Biochemist: The target is glutaredoxin from Venatoribacter cucullus: MKYALHYYDTCPFCQRVLAVLPDLKVPVEKRNVMQNRDWAKQQAQATGRTTVPCLLITDDNGKETWLYESADIIRYLKSR

The starting antibody Fv, numbered sequentially along each chain, is: VH: QVQLVQSGGGVVQPGRSLKLSCLASGYTSTDAWMNWVKQRPGRGLEWIGRIDLEDDKLHYNQDFKDRFTISRDKSKNTLYLQMNSLRPEDTAVYYCARRSSPDGGDWGQGTLVTVSS VL: DIQMTQSPSTLSASVGDRVTITCKASENLKAPVSWYQQKPGKAPKLLIYGNYLLQTGVPSRFSGSGSGTDFTLTISSLQPDDFATYYCGQDDGTTVTFGQGTKVEVK

Structure prediction before any mutation:
């Protein structure tokens, strides 16, 4: 399982997710969409949305799942 | 399918008070901000303030802080704007708006308040 | 307090025109700008957030750009549905500030 978080620094709901990352056992790649527009384009092409925060979950077979909403993202990551 | 249904507007005399309501439905998460926004006839948008549904923390535009109070009733899922010492320049449409993400934004239909003698 | 000034206040345009609206902040912004569309009698509708990110369902003819103090909303080819008033806005987590609005009307 690989995890990437789409975010930007001044997004208050993104900050709620970022605050829990140091306490997790699993690494989460940080993708700042204000610094690289390709992240937003990838997300839009896959989901039709550019909403942040958004967690990209890639399983061992390369299957991608895009999870929205900071509360749901935190709950998911803590269960890992 | 979030819905914000507003009520409580009307015509009032200067110096009186009025309490606006914003009933929310279609969500259960407290991971959101609820805002009040004023728009005078033919004028732009003015932010009044917000409440964070997670911890009830309030932020106000200083221009409104002395006369306007934001509160909510958690059991009724309702947001309130208490407006005191009303003036003719408070004549406006008042919107409630929910924000759960930077691209999020559910707006109520607006409530007209008219302050005139 | 941050002030946001839009230019122009009113813009006359025809279908097919490229329309550019600017928003200038009184100081460098640390939080990104959003753009809203409002039609008479309706609540505002979010078009752009995060300076350039398109809200779901917003046509690709809308684009946002800018940084620091200068921000721009562009409509690449104006459509009949685009005659409306546009506002820029910023939410820094403590305070929300709006520009005064730009009315785009039929030439």
């Amino acid at each position: 399982m690989k995890y990437a978080l789409h975010y930007y620094d001044t997004c208050p709901f993104c900050q709620r997710v970022l605050a829990v990352l140091p306490d997790l056992k699993v690494p989460v790649e940080k993708r700042n969409v204000m610094q690289n527009r390709d992240w937003a384009k990838q997300q839009a092409q896959a989901t039709g949305r550019t909403t942040v925060p958004c967690l990209l979950i890639t399983d061992d077979n390369g299957k991608e799942t895009w999870l929205y909403e900071s509360a749901d993202i935190i709950r998911y990551l803590k269960s890992r | 399918q979030v819905q914000l249904v507003q009520s409580g507007g009307g015509v009032v005399q200067p110096g009186r008070s009025l309490k606006l309501s914003c009933l929310a439905s279609g969500y259960t998460s407290t991971d959101a901000w609820m805002n009040w926004v004023k728009q005078r006839p033919g004028r732009g948008l003015e932010w009044i303030g917000r409440i964070d549904l997670e911890d009830d923390k309030l932020h106000y535009n200083q221009d409104f802080k002395d006369r306007f109070t934001i509160s909510r009733d958690k059991s009724k899922n309702t947001l309130y704007l208490q407006m005191n010492s009303l003036r003719p320049e408070d004549t406006a449409v008042y919107y409630c708006a929910r924000r759960s993400s930077p691209d999020g934004g559910d707006w109520g239909q607006g409530t007209l308040v008219t302050v005139s003698s | 307090d941050i002030q946001m000034t839009q230019s122009p206040s009113t813009l006359s345009a025809s279908v097919g025109d490229r329309v550019t609206i600017t928003c200038k902040a009184s100081e460098n912004l640390k939080a990104p700008v959003s753009w809203y569309q409002q039609k008479p009698g309706k609540a505002p509708k979010l078009l752009i957030y995060g300076n350039y990110l398109l809200q779901t369902g917003v046509p690709s003819r809308f684009s946002g750009s800018g940084s620091g103090t200068d921000f721009t909303l562009t409509i690449s080819s104006l459509q009949p549905d685009d005659f409306a008033t546009y506002y820029c806005g910023q939410d820094d987590g403590t305070t929300v500030t709006f520009g005064q609005g730009t009315k785009v009307e039929v030439k």

Structural biologist: Every structure and binding outcome here is a computational prediction, and none comes from an assay.

Biochemist: What do the heavy-chain mutations H:D52L and H:D103Y do?

Structural biologist: Predicted binding is weaker. In the starting design, our template, H:D52 forms a salt bridge with the target's R16, and H:D103 hydrogen-bonds to T51. (Unprefixed residues always belong to the target.) The mutant cannot be placed reliably, so losing either interaction could be responsible.

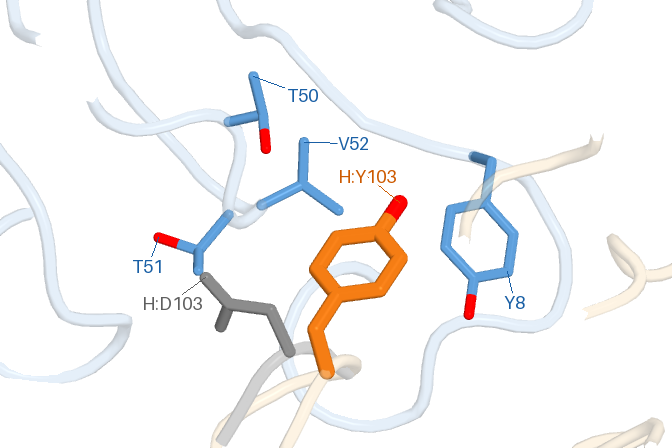
H:D103Y near Y8, T50, T51 and V52, with the old side chain gray, the new one orange and target residues blue. These views use one predicted model apiece and draw its polar contacts as dashes; the text follows the consensus of the predictions, so the two can differ.

Biochemist: And H:D103S with the light-chain mutation L:L54R?

Structural biologist: Predicted affinity is lower, and the binding position is again uncertain. Serine may be too short to reach T51, while L:L54 touches T50 through its backbone, so arginine's effect is unclear. The template stays.

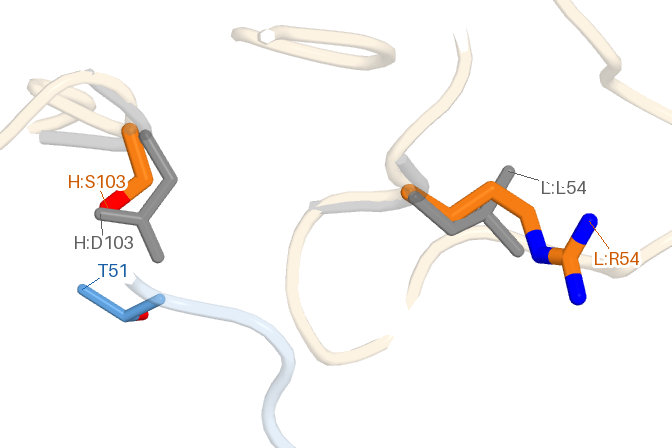
H:D103S and L:L54R, shown with T51.

Biochemist: What about H:E54L with L:G50F?

Structural biologist: Predicted binding is much stronger, making this the template. H:E54 has no stable contact, whereas leucine lies against R16. In CDR-L2, glycine only grazes Y8 and M34, but phenylalanine packs against both and V33, plausibly filling a hydrophobic gap. The binder also shifts, bringing CDR-H1 into hydrogen bonds with E69, so neither mutation alone gets the credit.

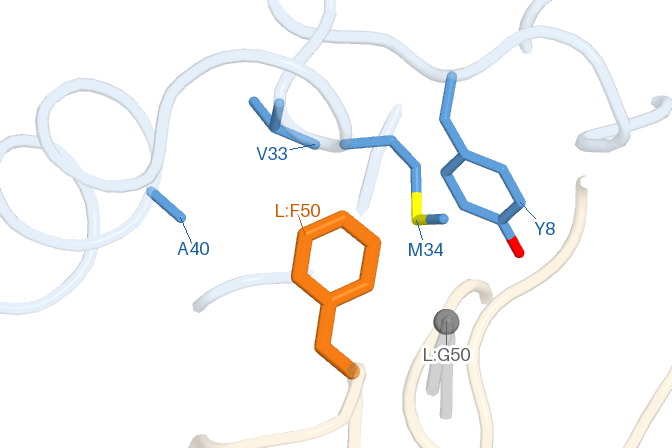
L:G50F beside Y8, V33, M34 and A40.

Biochemist: How does a mutant with H:S29K, L:A31H, L:Y49S and L:Y52W fare?

Structural biologist: It is more likely to bind, by the model, and all four carry forward. Tryptophan extends the old contact with R37 along the helix to A40 and K41. Histidine adds a hydrogen bond to T10, and lysine trades a hydrogen bond to acidic E69 for packing. Framework residue L:S49 loses the tyrosine's bond to T50, but L:Q55 supplies one. The broader coverage may explain the gain.

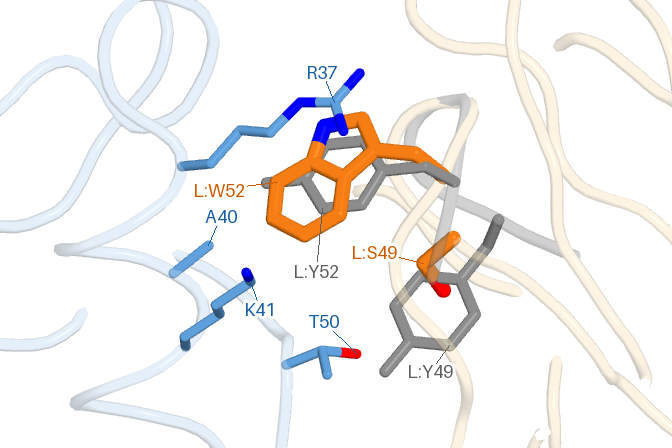
L:Y52W and L:Y49S with R37, A40, K41 and T50.

Biochemist: What happens in CDR-H3 with H:S101L and H:P102Y?

Structural biologist: Predicted affinity is far lower. H:S101 hydrogen-bonds to Y8 and pairs backbone to backbone with V52. Leucine loses both, although the new tyrosine bonds to Y8 and packs more widely than proline. The added bulk may disturb the loop's close fit.

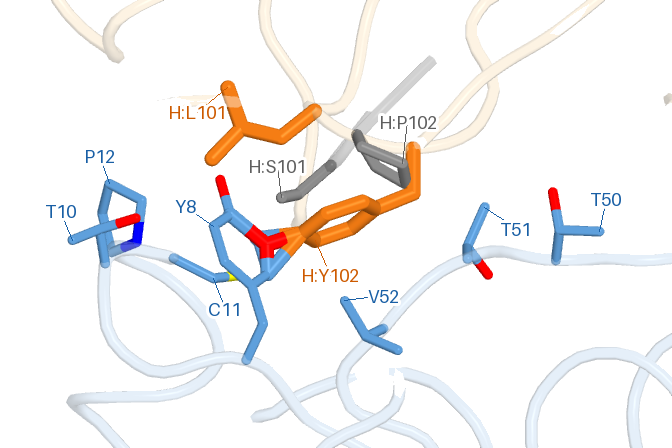
H:S101L and H:P102Y among Y8, T10, C11, P12, T50, T51 and V52.

Biochemist: Suppose we combine H:D31Y and L:W52Y?

Structural biologist: The mutant is much less likely to bind, by the model, and has no dependable placement. H:D31 pairs with R16 and hydrogen-bonds to E69 and S70, in a spot tyrosine may crowd. Tryptophan's reach to A40 and K41 is probably lost too.

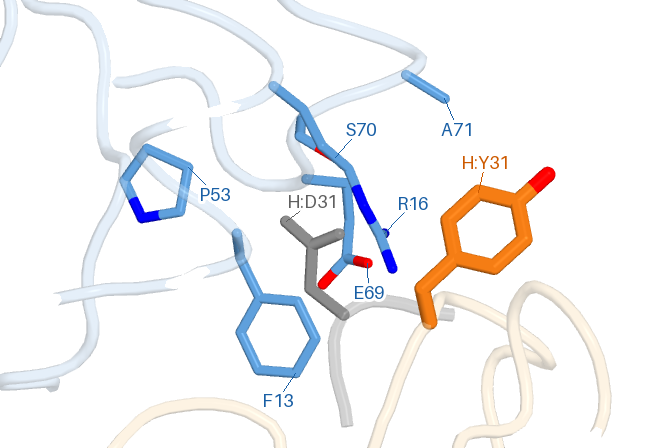
H:D31Y, overlaid on the template's pose, with F13, R16, P53, E69, S70 and A71.

Biochemist: What comes of H:K57E and L:V96P?

Structural biologist: Predicted affinity is higher, so the template takes both. Neither position holds a lasting target contact, before or after. Elsewhere, the H:T30 backbone bonds to R16 and H:W33 regains contact with P12, so the effect is presumably indirect.

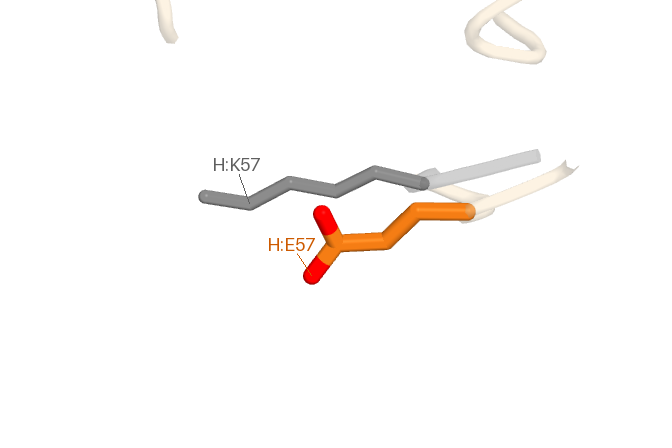
H:K57E, with no target residue near enough to show.

Biochemist: And H:D31S together with L:T56Y?

Structural biologist: Predicted binding is far weaker. Serine bonds to E69 and touches A71, but gives up aspartate's salt bridge to R16 and its bonds to S70. H:T30 also lets go of R16 and E69, and a new salt bridge from H:R98 to E69 apparently cannot compensate. Either residue at L:56 merely brushes G48.

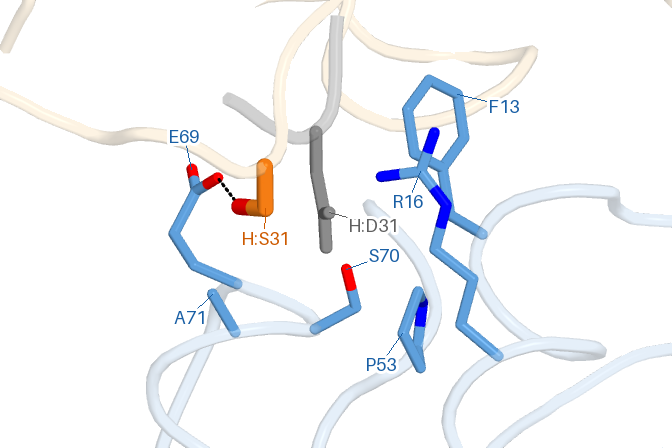
H:D31S amid F13, R16, P53, E69, S70 and A71.

Biochemist: How about H:D31V with H:L54G?

Structural biologist: Here predicted affinity is much lower. Valine rests against F13 and A71, but its side chain cannot replace aspartate's polar bonds. Glycine removes leucine's packing on R16, and H:T30 loses its bond there, leaving that arginine with far less support.

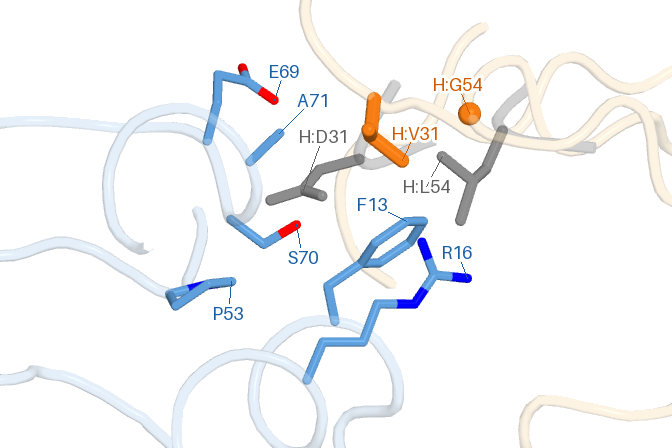
H:D31V and H:L54G with F13, R16, P53, E69, S70 and A71.

Biochemist: What do H:D31S, H:G104M and L:T56Y do together?

Structural biologist: Predicted binding is stronger, and this becomes the template. It differs from the earlier serine mutant only by H:G104M, so methionine makes the difference, despite having no persistent target contact. It may steady CDR-H3. Serine now keeps the bonds to S70 without putting a negative charge beside E69. H:R99 bonds to Y8 in place of H:S101, and L:F50 reaches V52, while L:Y56 still only skims G48.

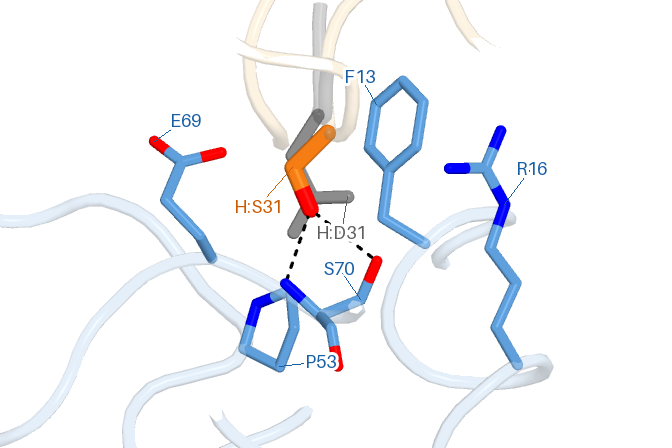
H:D31S alongside F13, R16, P53, E69 and S70.

Biochemist: What is the outcome for H:D52P, L:H31T, L:P32I and L:F50L?

Structural biologist: By the model, this mutant is far less likely to bind. Proline removes the R16 salt bridge, and leucine retains only M34 from phenylalanine's patch. Isoleucine preserves packing on Y8 and M34, and threonine drops contacts that are already faint. The first two losses are the likeliest causes.

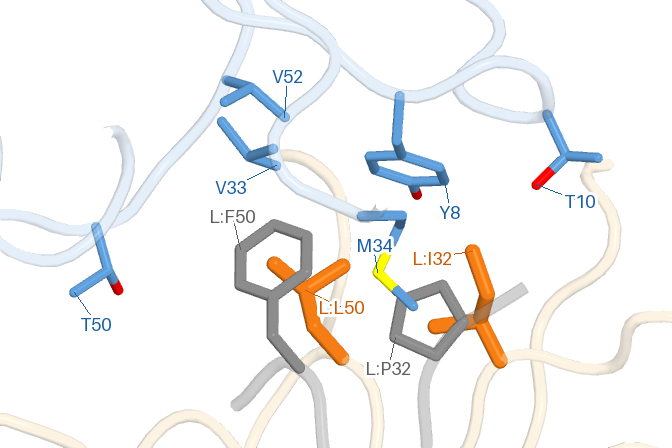
L:F50L and L:P32I near Y8, T10, V33, M34, T50 and V52.

Biochemist: And H:S101N, L:P32F, L:S49T and L:Y56F?

Structural biologist: Predicted affinity is sharply lower. Asparagine still bonds to the V52 backbone, but the backbone-to-backbone pairing goes, as do its packing on Y8 and H:R99's bond there. The light-chain contacts change little, apart from closer packing on G48 and M34. As with leucine, H:101 may lack room, though neither mutant isolates it.

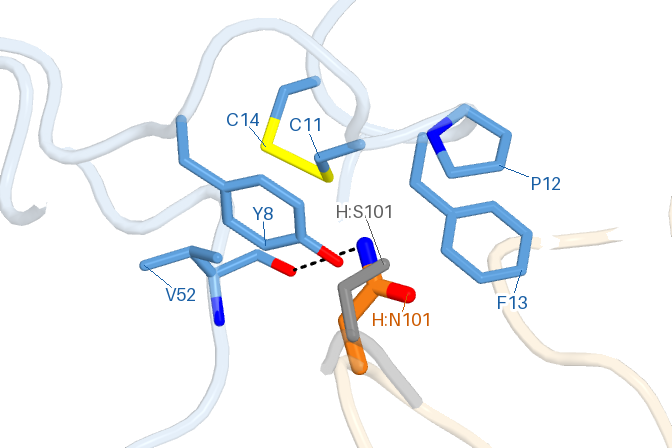
H:S101N with Y8, C11, P12, F13, C14 and V52.

Biochemist: What follows from H:K29D and H:P102D?

Structural biologist: Predicted binding is weaker. Replacing lysine with aspartate puts a like charge next to E69, and H:S31 loses its hold on that residue, consistent with repulsion. H:D102 still packs against Y8, though it lacks proline's rigidity.

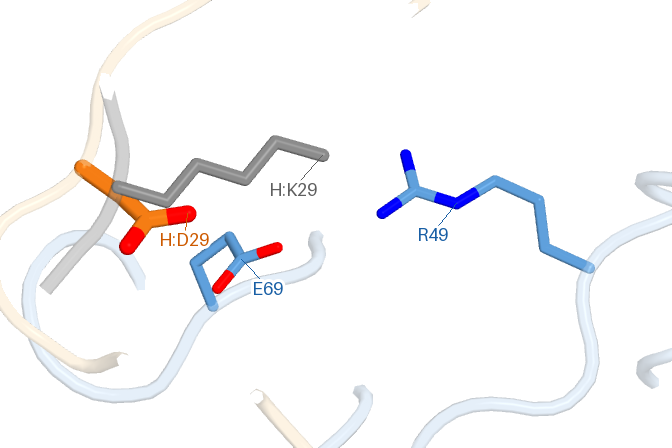
H:K29D near R49 and E69.

Biochemist: What about pairing H:S31N with H:D52Y?

Structural biologist: That gives much lower predicted affinity. Asparagine keeps most of serine's bonds, missing the one to the S70 backbone. Tyrosine packs against F13 and R16 and hydrogen-bonds to the latter, but the salt bridge disappears, along with the H:T30 and H:L54 contacts to R16. A neutral ring seems a poor substitute for that charge.

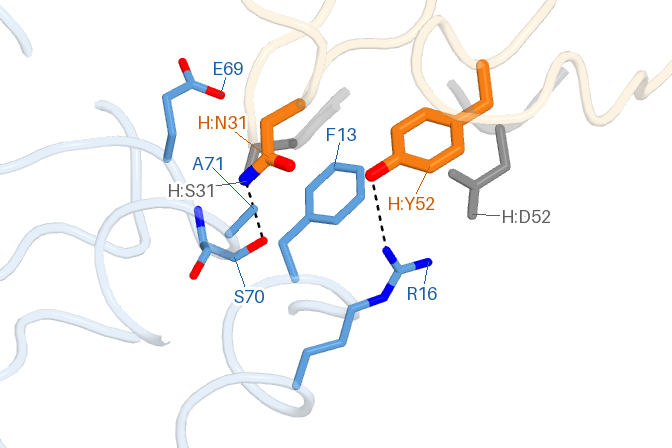
H:S31N and H:D52Y beside F13, R16, E69, S70 and A71.

Biochemist: And H:S31Y, L:H31A, L:F50G and L:W52Y?

Structural biologist: Predicted binding is much weaker, and the binder shifts. H:Y31 exchanges serine's hydrogen bonds for packing on R16, S70, A71 and I74. Glycine vacates the hydrophobic patch, alanine barely meets T10, and L:Y52 contacts V33, M34 and R37 but misses A40 and K41. Any of these could contribute.

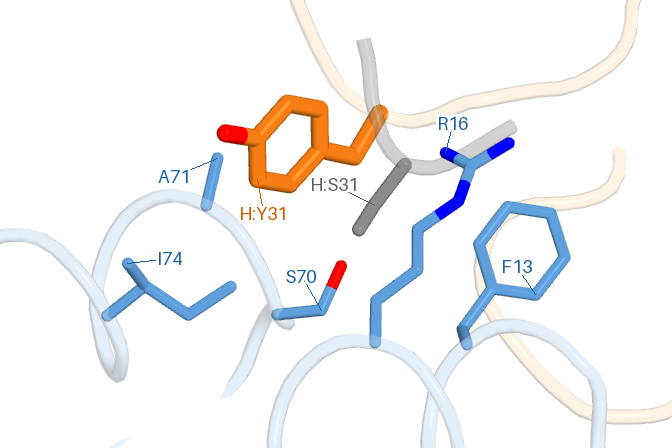
H:S31Y with F13, R16, S70, A71 and I74, the template overlaid on the mutant's pose.

Biochemist: Which design comes out best overall?

Structural biologist: The template established with H:D31S, H:G104M and L:T56Y. Its interface is confidently modelled, and its predicted binding is far stronger than the starting design's: VH: QVQLVQSGGGVVQPGRSLKLSCLASGYTKTSAWMNWVKQRPGRGLEWIGRIDLLDDELHYNQDFKDRFTISRDKSKNTLYLQMNSLRPEDTAVYYCARRSSPDMGDWGQGTLVTVSS VL: DIQMTQSPSTLSASVGDRVTITCKASENLKHPVSWYQQKPGKAPKLLISFNWLLQYGVPSRFSGSGSGTDFTLTISSLQPDDFATYYCGQDDGTTPTFGQGTKVEVK

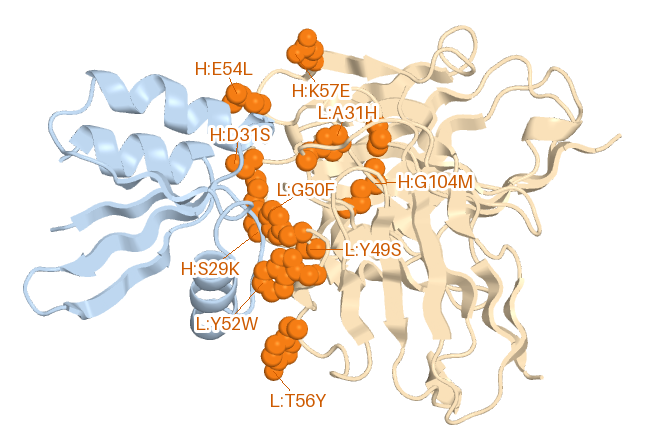
The final complex, with the target pale blue, the binder pale orange and side chains that differ from the start as orange spheres.

Biochemist: So what does this target want from a binder?

Structural biologist: The predictions favor aromatics at L:50, against Y8, V33, M34 and V52, and at L:52, where tryptophan spans R37, A40 and K41. They favor aspartate at H:52 and leucine at H:54 around R16, with H:W33 on P12 and F13. Near E69 they favor basic H:K29 and H:R98, plus a small polar H:31 bonding to S70, where serine succeeds only alongside H:M104. Compact H:S101 and H:P102 suit the surface around Y8, C11 and V52.

They disfavor bulk at H:31 or H:101, an acid at H:29, shrinking the light-chain aromatics and losing the H:52 salt bridge. Since the mutations come in groups, most of these individual preferences remain inferences.